# A helical minibinder against a HEPN domain-containing protein

A protein surface that mixes aromatic rings, charged side chains and exposed backbone poses a double problem: a partner must cover the nonpolar parts without stranding the polar groups between them. The site considered here, on a HEPN domain-containing protein from Cyclobacteriaceae, is such a surface, and the partner is a 74-residue minibinder. All structures and binding outcomes are predictions, with no affinity measurements behind them.

Target sequence: MENLKNPILDKADNFFYAAKDELCRPEEDVVAYSVCRNAYYAVVNYLGSFLGEHGVEFQEKDQVDDLLKQCRAIDGKFNTLNLSPMYRRADTEDPWMNIDMANDFIIMAENTRKVVSGN

Starting binder: SEEEESEEKFDIIEEEYPDSAEKVRKLLDEGKLKLAKQKAEKILFDAEIEEPELLGKSNYYEALLDFVLDRLKQ

Computed backbone of the complex, before any changes:
Amino acid sequence: MENLKNPILDKADNFFYAAKDELCRPEEDVVAYSVCRNAYYAVVNYLGSFLGEHGVEFQEKDQVDDLLKQCRAIDGKFNTLNLSPMYRRADTEDPWMNIDMANDFIIMAENTRKVVSGN
Amino acid sequence: SEEEESEEKFDIIEEEYPDSAEKVRKLLDEGKLKLAKQKAEKILFDAEIEEPELLGKSNYYEALLDFVLDRLKQ
């Protein structure tokens, strides 16, 4: 399965483990943006891999909320995912991007990976 | 993206994007380097997600974060 058959899933795994590697650095060296960006694109590609298996094309610039909506329309198992912190927002508040948010993003990516893989 | 001096580079950023740079400079002036980093990171992430088609804009926000990271090394 993870050989040459699913390049989208392999790409998602690369992003996911890159996020985890960044988070494992000493706390003062961690760039939370890099963790969150990699986790975000892991989610995009995990959802995209599922859509591809069902004949639905996606682009990496597609928004997570739109991709999740499409996945939910195909399979109700995606109703258990809460990815709202990754959605595009027009919020004027300026929250911080910190280690707690980076951890939350990795958890979201891990949960997405589990749902897509049937775990 | 040629770097002459960190303060001169920040002045260019501040002139072009005053609201974002002002928030970060305020934190830097107060000595809150860690919070300045977290703010710059959020600004960069939000810009990337909200405007994925405008790659030129991400370079500005990356420069803002790099400026703060350089200050943290000191």
């Amino acid at each position: 399965m993870e050989n040459l058959k699913n390049p989208i899933l392999d790409k998602a795994d690369n992003f996911f483990y890159a996020a985890k590697d960044e988070l494992c650095r000493p706390e003062e060296d961690v760039v939370a943006y890099s963790v969150c960006r990699n986790a975000y694109y892991a989610v995009v590609n995990y959802l995209g891999s599922f859509l591809g298996e069902h004949g639905v094309e996606f682009q990496e610039k597609d928004q997570v909320d739109d991709l999740l909506k499409q996945c939910r329309a195909i399979d109700g198992k995606f109703n258990t995912l809460n990815l709202s912190p990754m959605y595009r927002r027009a919020d004027t508040e300026d929250p911080w991007m910190n280690i707690d948010m980076a951890n939350d993003f990795i958890i979201m990516a891990e949960n997405t990976r589990k749902v897509v893989s049937g775990n | 993206s040629e770097e002459e001096e960190s303060e001169e580079k920040f002045d260019i950023i501040e002139e072009e994007y005053p609201d974002s740079a002002e928030k970060v400079r305020k934190l830097l002036d107060e000595g809150k380097l860690k919070l300045a980093k977290q703010k710059a990171e959020k600004i960069l992430f939000d810009a990337e997600i909200e405007e994925p088609e405008l790659l030129g804009k991400s370079n500005y926000y990356e420069a803002l974060l790099d400026f703060v990271l350089d200050r943290l090394k000191q």

The binder's second helix supplies most of the starting contacts, running from the target's W96 loop across its Y33 toward its Y40. Each round makes several replacements in the working design, the best binder so far, and is judged against it.

## The central helix and its neighbours

In round 1, the F45N/E48R variant is thought to leave the binder far less able to bind the target. It has no reliable modelled pose, so only the old contacts offer clues. The binder's F45 rests among the target's Y33, C36, Y40, M97 and F105, a nonpolar patch that a small amide would cover poorly. Its E48 hydrogen-bonds to the target's Y33 and Y41 and pairs with R37, where arginine would set like charges together. Either replacement could explain the loss.

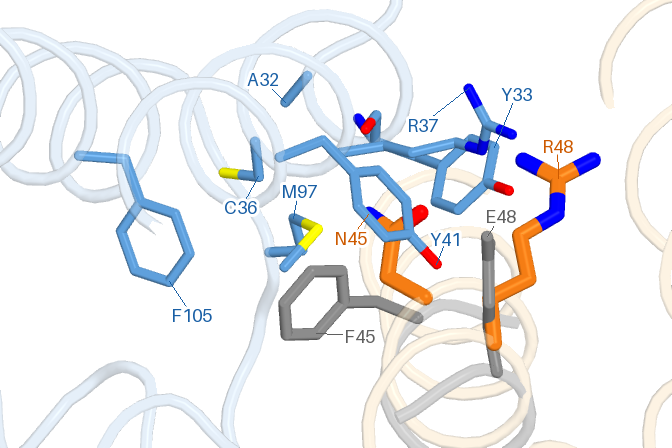
F45N/E48R laid onto the working design's pose near the target's Y33, R37 and F105, with old side chains gray, new ones orange and target residues blue. Only one of the repeated predictions is pictured each time, with dashes for its possible hydrogen bonds; only those that persist from model to model count as bonds in the text.

Round 2 tries K42F/Y61F/E62M, and the predicted binding outcome is a large loss. The binder's K42 lies against the target's P95, W96 and M97, while its Y61 and E62, in helix 3, make no lasting contact. The variant cannot be placed with confidence, and the old contacts do not show which replacement is responsible.

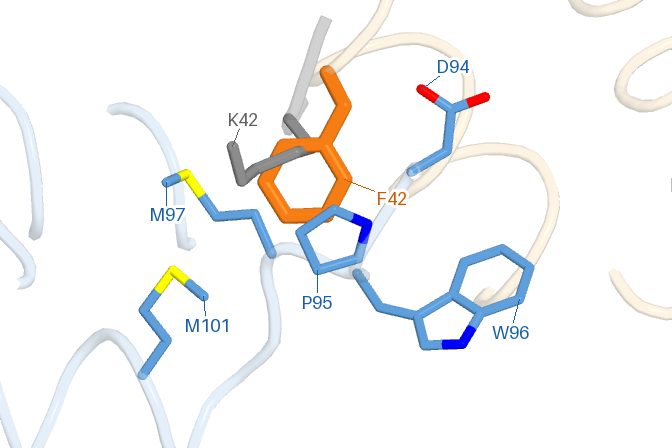
K42F laid onto the working design's pose beside the target's P95, W96 and M97.

If the binder is given K39W/E48N/P52N, as in round 3, it will likely bind the target worse. W39 lies against the target's E93 and P95 instead of W96. N48 keeps the hydrogen bond to the target's Y33 but gives up Y41 and the R37 salt bridge, and N52 loses proline's glancing contacts. The binder's L35 also leaves the target's W96, and its Q38 loses a backbone hydrogen bond to the target's M97. A new backbone bond from binder I49 to target Q63 apparently cannot compensate.

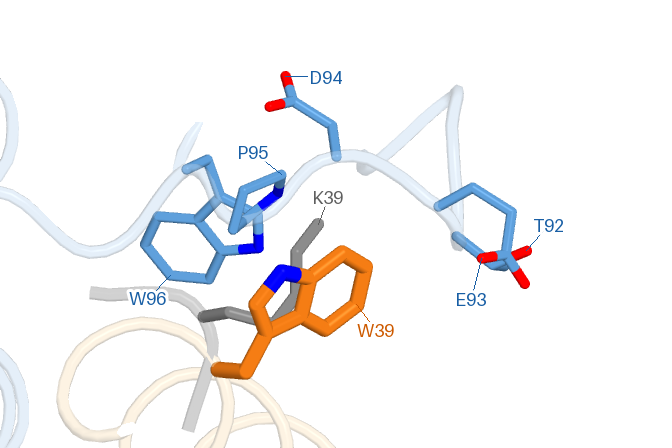
K39W beside the target's E93, P95 and W96.

## The flanks of the helix

In round 4, E53D/E62M is expected to leave the binder far better able to bind. Neither glutamate has a steady partner. The shorter D53, in the loop after helix 2, forms a salt bridge with the target's K61, while M62 brings a flexible nonpolar chain against the target's Y33. The binder's F45 also gains contact with the target's R37. Both replacements plausibly contribute, and both enter the working design.

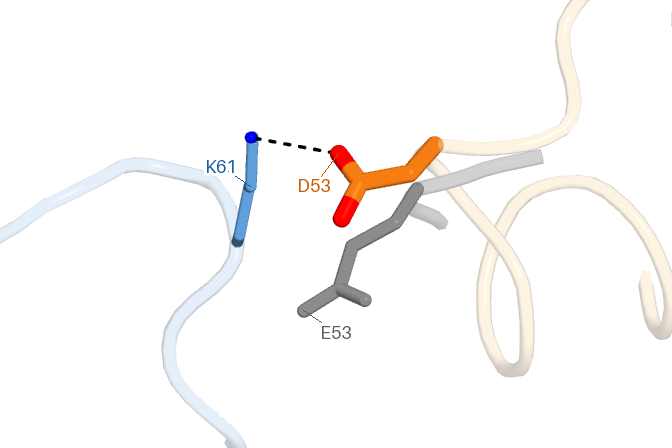
E53D with the target's K61.

For K42F/L54D in round 5, the computed binding outcome is a gain. In the current pose, the binder's K42 touches the target's P95 and M97; F42 adds W96 and R89, and a ring suits these broad surfaces. The target's R89 now also meets the binder's F45 and I49 and pairs with its D46, although contacts with the target's V31 and R88 lapse. D54, like the leucine before it, has no steady partner. Both replacements are kept. K42F and E62M have now each appeared in an improved design, so round 2 may reflect Y61F or the particular combination.

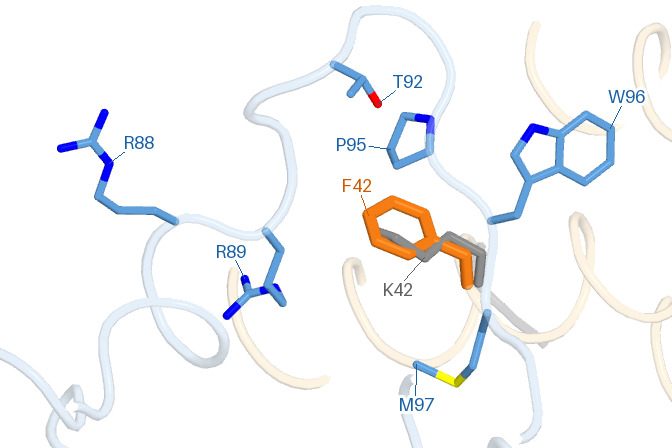
K42F among the target's R89, P95, W96 and M97.

## Along the target's W96 loop

Given D11E/E16K/Q38D in round 6, the binder will likely bind much worse. Binder positions 11 and 16 have no steady target contact before or after. D38 preserves the glutamine's packing against the target's W96, M97 and N98 and its backbone bond to M97. Elsewhere, binder K23 loses its salt bridge to target D94, and binder K37 its hydrogen bond to the backbone of target V30. The altered charges may disturb these links indirectly.

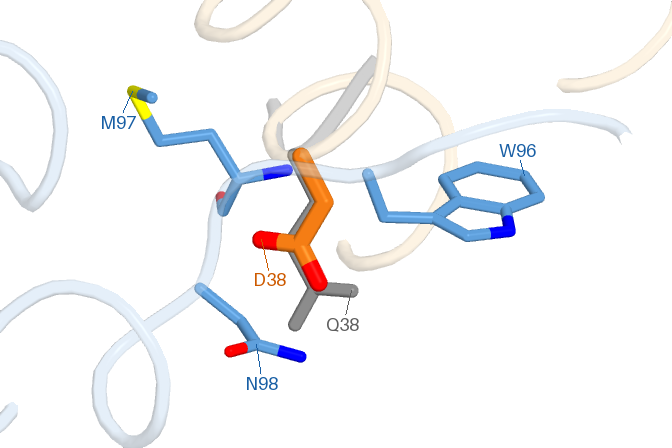
Q38D beside the target's W96, M97 and N98.

Round 7's K34Q/Q38D variant is predicted to be less able to bind. Binder position 34 finds no lasting partner as either residue. D38 holds the target's W96 and M97, backbone bond included, but loses N98. That small change explains little, though a negative charge one helical turn from the binder's own E41 may carry a cost.

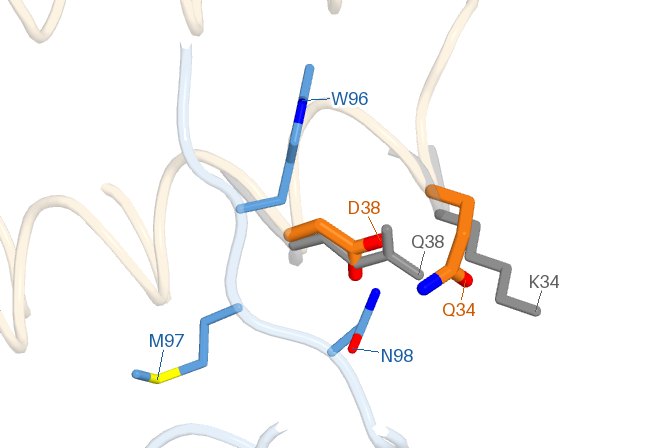
Q38D and K34Q, with the target's W96, M97 and N98.

The modelled outcome of round 8, L27I/K39R/L44R, is a large loss, with no dependable pose. The binder's L27 packs against the target's W96 and its L44 against Y33. Its K39 now pairs with the target's D94, hydrogen-bonds to the P95 backbone and lies along W96. Arginine at 39 keeps the charge but changes its geometry, isoleucine moves the branch at 27, and arginine at 44 puts charge into a nonpolar contact. Any of these could spoil the fit.

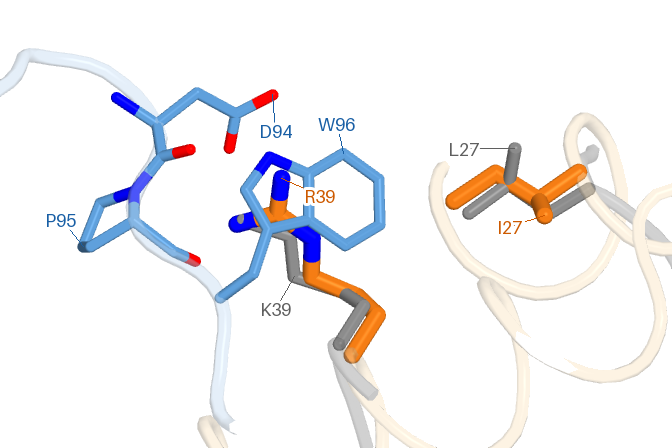
K39R and L27I laid onto the working design's pose near the target's D94, P95 and W96.

## Around the backbone of the target's Y33

With Q38D/E41S in round 9, the binder will likely bind about as well as before. The binder's E41 hydrogen-bonds to the backbone of the target's A32 and Y33. Serine keeps the Y33 bond and the packing against A32, Y33 and M97, so a small hydroxyl seems to do much of the job. D38 loses the target's W96 but retains M97 and N98. The replacements may each be neutral or may offset each other, and neither is kept from this round.

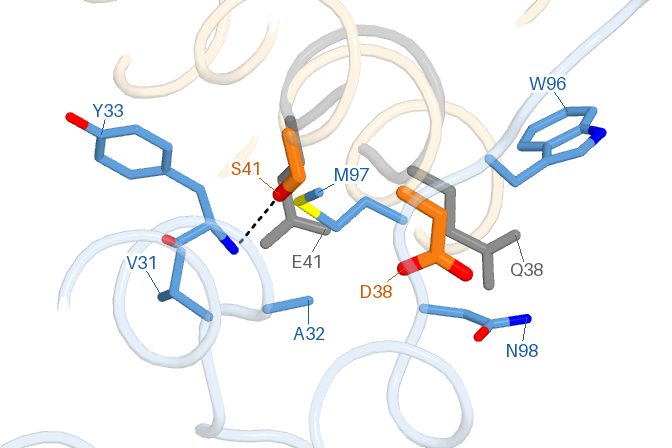
E41S and Q38D with the target's A32, Y33, W96 and M97.

In round 10, L35I/E41K/L69R is thought to leave the binder much less able to bind, and no convincing pose emerges. Lysine at 41 cannot accept hydrogen bonds from the target's backbone amides as glutamate can. However, the binder's L35 packs against the target's W96 and its L69 grazes V31, so the other replacements may share the blame.

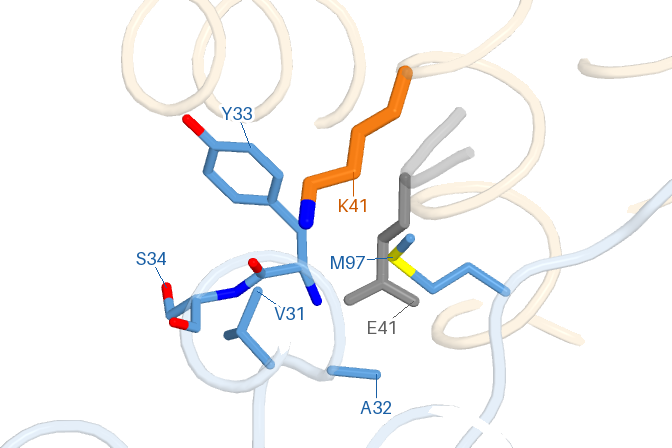
E41K laid onto the working design's pose near the target's V31, A32 and Y33.

For round 11, K34Q/E41S/F67E, the predicted binding outcome is a gain. Q34 hydrogen-bonds to the backbone of the target's E28, which K34 did not reach, and the binder's K37 joins it there. S41 gives up the target's A32 but keeps the Y33 backbone bond and the packing against Y33 and M97. Binder position 67 has no steady target contact either way. Since Q34 found no partner in round 7, the smaller residue at 41 may help this end settle. All three are carried forward.

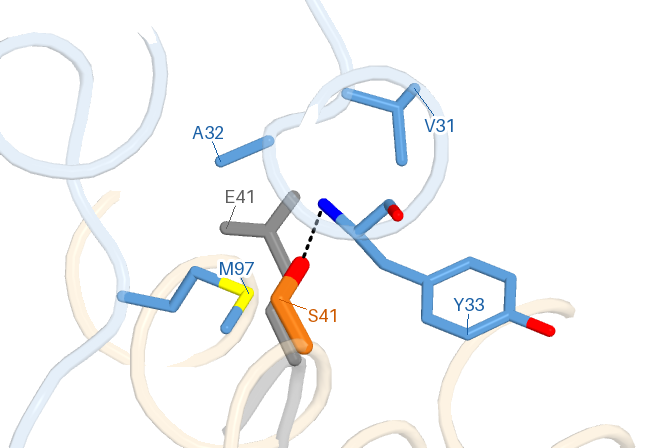
E41S beside the target's A32, Y33 and M97.

If the binder is given I12E/L28I/Q38D in round 12, it will likely bind no differently, and the working design stands. Binder positions 12 and 28 make no steady target contact, and D38 reproduces the glutamine's contacts with the target's W96, M97 and N98. Q38D thus accompanies predicted losses when binder position 41 is glutamate and little change when it is serine. This fits repulsion between neighbouring acids, although the other replacements cloud the comparison.

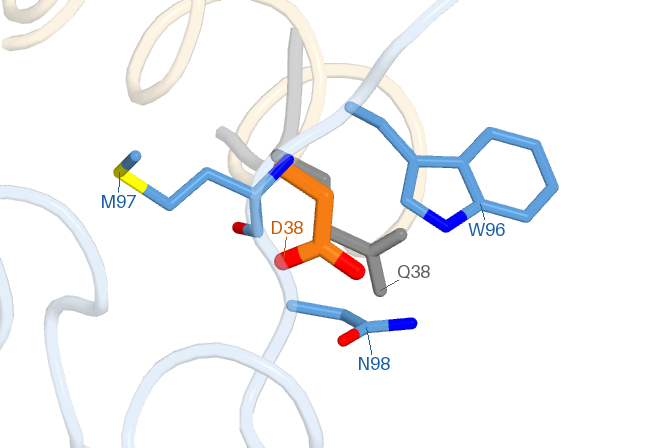
Q38D alongside the target's W96, M97 and N98.

Round 13's S41I/I49Q/E50D variant is expected to be far less able to bind, and its placement is uncertain. Isoleucine at 41 removes the hydroxyl that can bond to the target's Y33 backbone. Glutamine at 49 makes a nonpolar contact with the target's Y40 and R89 polar, and aspartate at 50 shortens an acid now paired with that R89. Their effects cannot be separated.

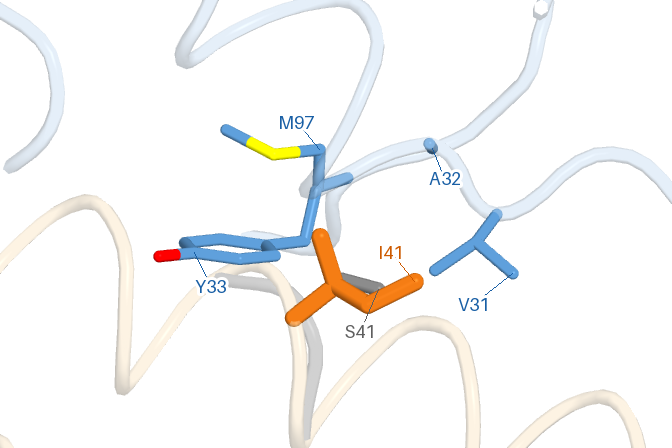
S41I laid onto the working design's pose near the target's A32, Y33 and M97.

## Around the target's Y40 and R89

The computed binding outcome for L27M/I49R in round 14 is a large loss. M27 still packs against the target's W96. R49 keeps the target's Y40 but loses R89 and the backbone bond to Q63, while the binder's F42 shifts from the target's R89 to A90. Repulsion between the two arginines is a plausible cause.

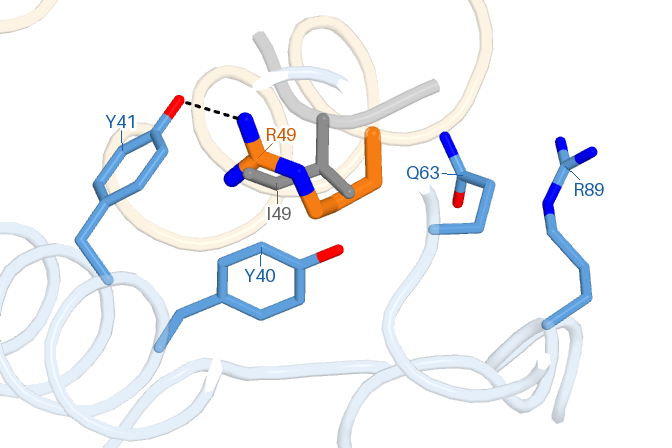
I49R with the target's Y40, Q63 and R89.

Given Q34E/F45Y in round 15, the binder will likely bind far worse, and no trustworthy pose is found. The binder's F45 is enclosed by the target's Y33, C36, R37, Y40, R89, M97 and F105, where an added hydroxyl may lack room or a partner. Glutamate at 34 would lose the amide's hydrogen-bond donor and bring negative charge toward the target's acidic E28. Either could be costly.

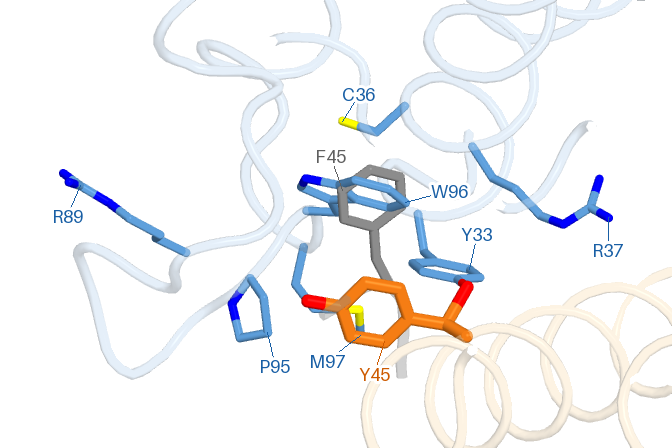
F45Y laid onto the working design's pose among the target's Y33, C36, R37 and M97.

In round 16, I49M/L65M is predicted to leave the binder much less able to bind, again without a settled pose. The binder's I49 packs against the target's Y40 and R89, and its L65 against Y33. Methionine preserves nonpolar character, so the loss may reflect a need for branched shape at one or both positions.

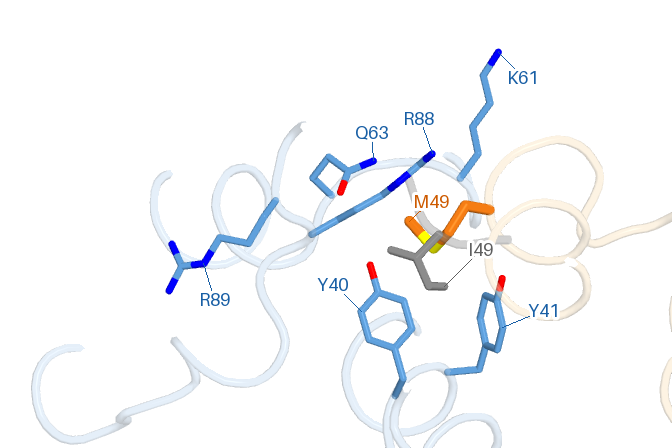
I49M laid onto the working design's pose near the target's Y40, Q63 and R89.

## The interface as a whole

The best design is that of round 11, carrying K34Q/E41S/K42F/E53D/L54D/E62M/F67E. It is predicted to bind far better than the starting binder, through a confidently modelled interface.

Final binder: SEEEESEEKFDIIEEEYPDSAEKVRKLLDEGKLQLAKQKASFILFDAEIEEPDDLGKSNYYMALLDEVLDRLKQ

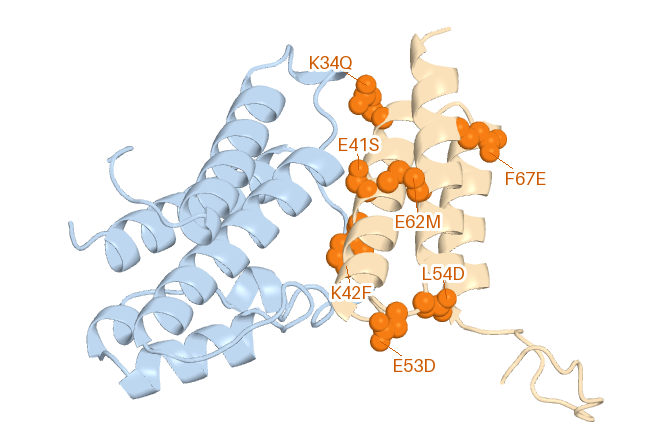
The final complex, with the target pale blue, the binder pale orange and side chains that differ from the start as orange spheres.

The predictions favor a nonpolar core on helix 2: phenylalanine at 45 in the target's aromatic patch, another at 42 against its P95 and W96, and isoleucine at 49 against its Y40 and R89. The binder's L44, M62 and L65 cover the target's Y33, and its L27 and L35 cover W96.

Around this core, they favor matched charges. The binder's E48 meets the target's R37, its D46 and E50 meet R89, its D53 meets K61, and its K23 and K39 meet D94. Binder Q34, K37, Q38 and S41 hydrogen-bond to the target's backbone, with position 41 suited to a small polar side chain.

Because replacements come in groups, the cautions are inferences. The predictions argue against positive charge facing the target's arginines, lysine or isoleucine at binder position 41, aspartate at 38 alongside glutamate at 41, and even conservative changes to F45 or I49.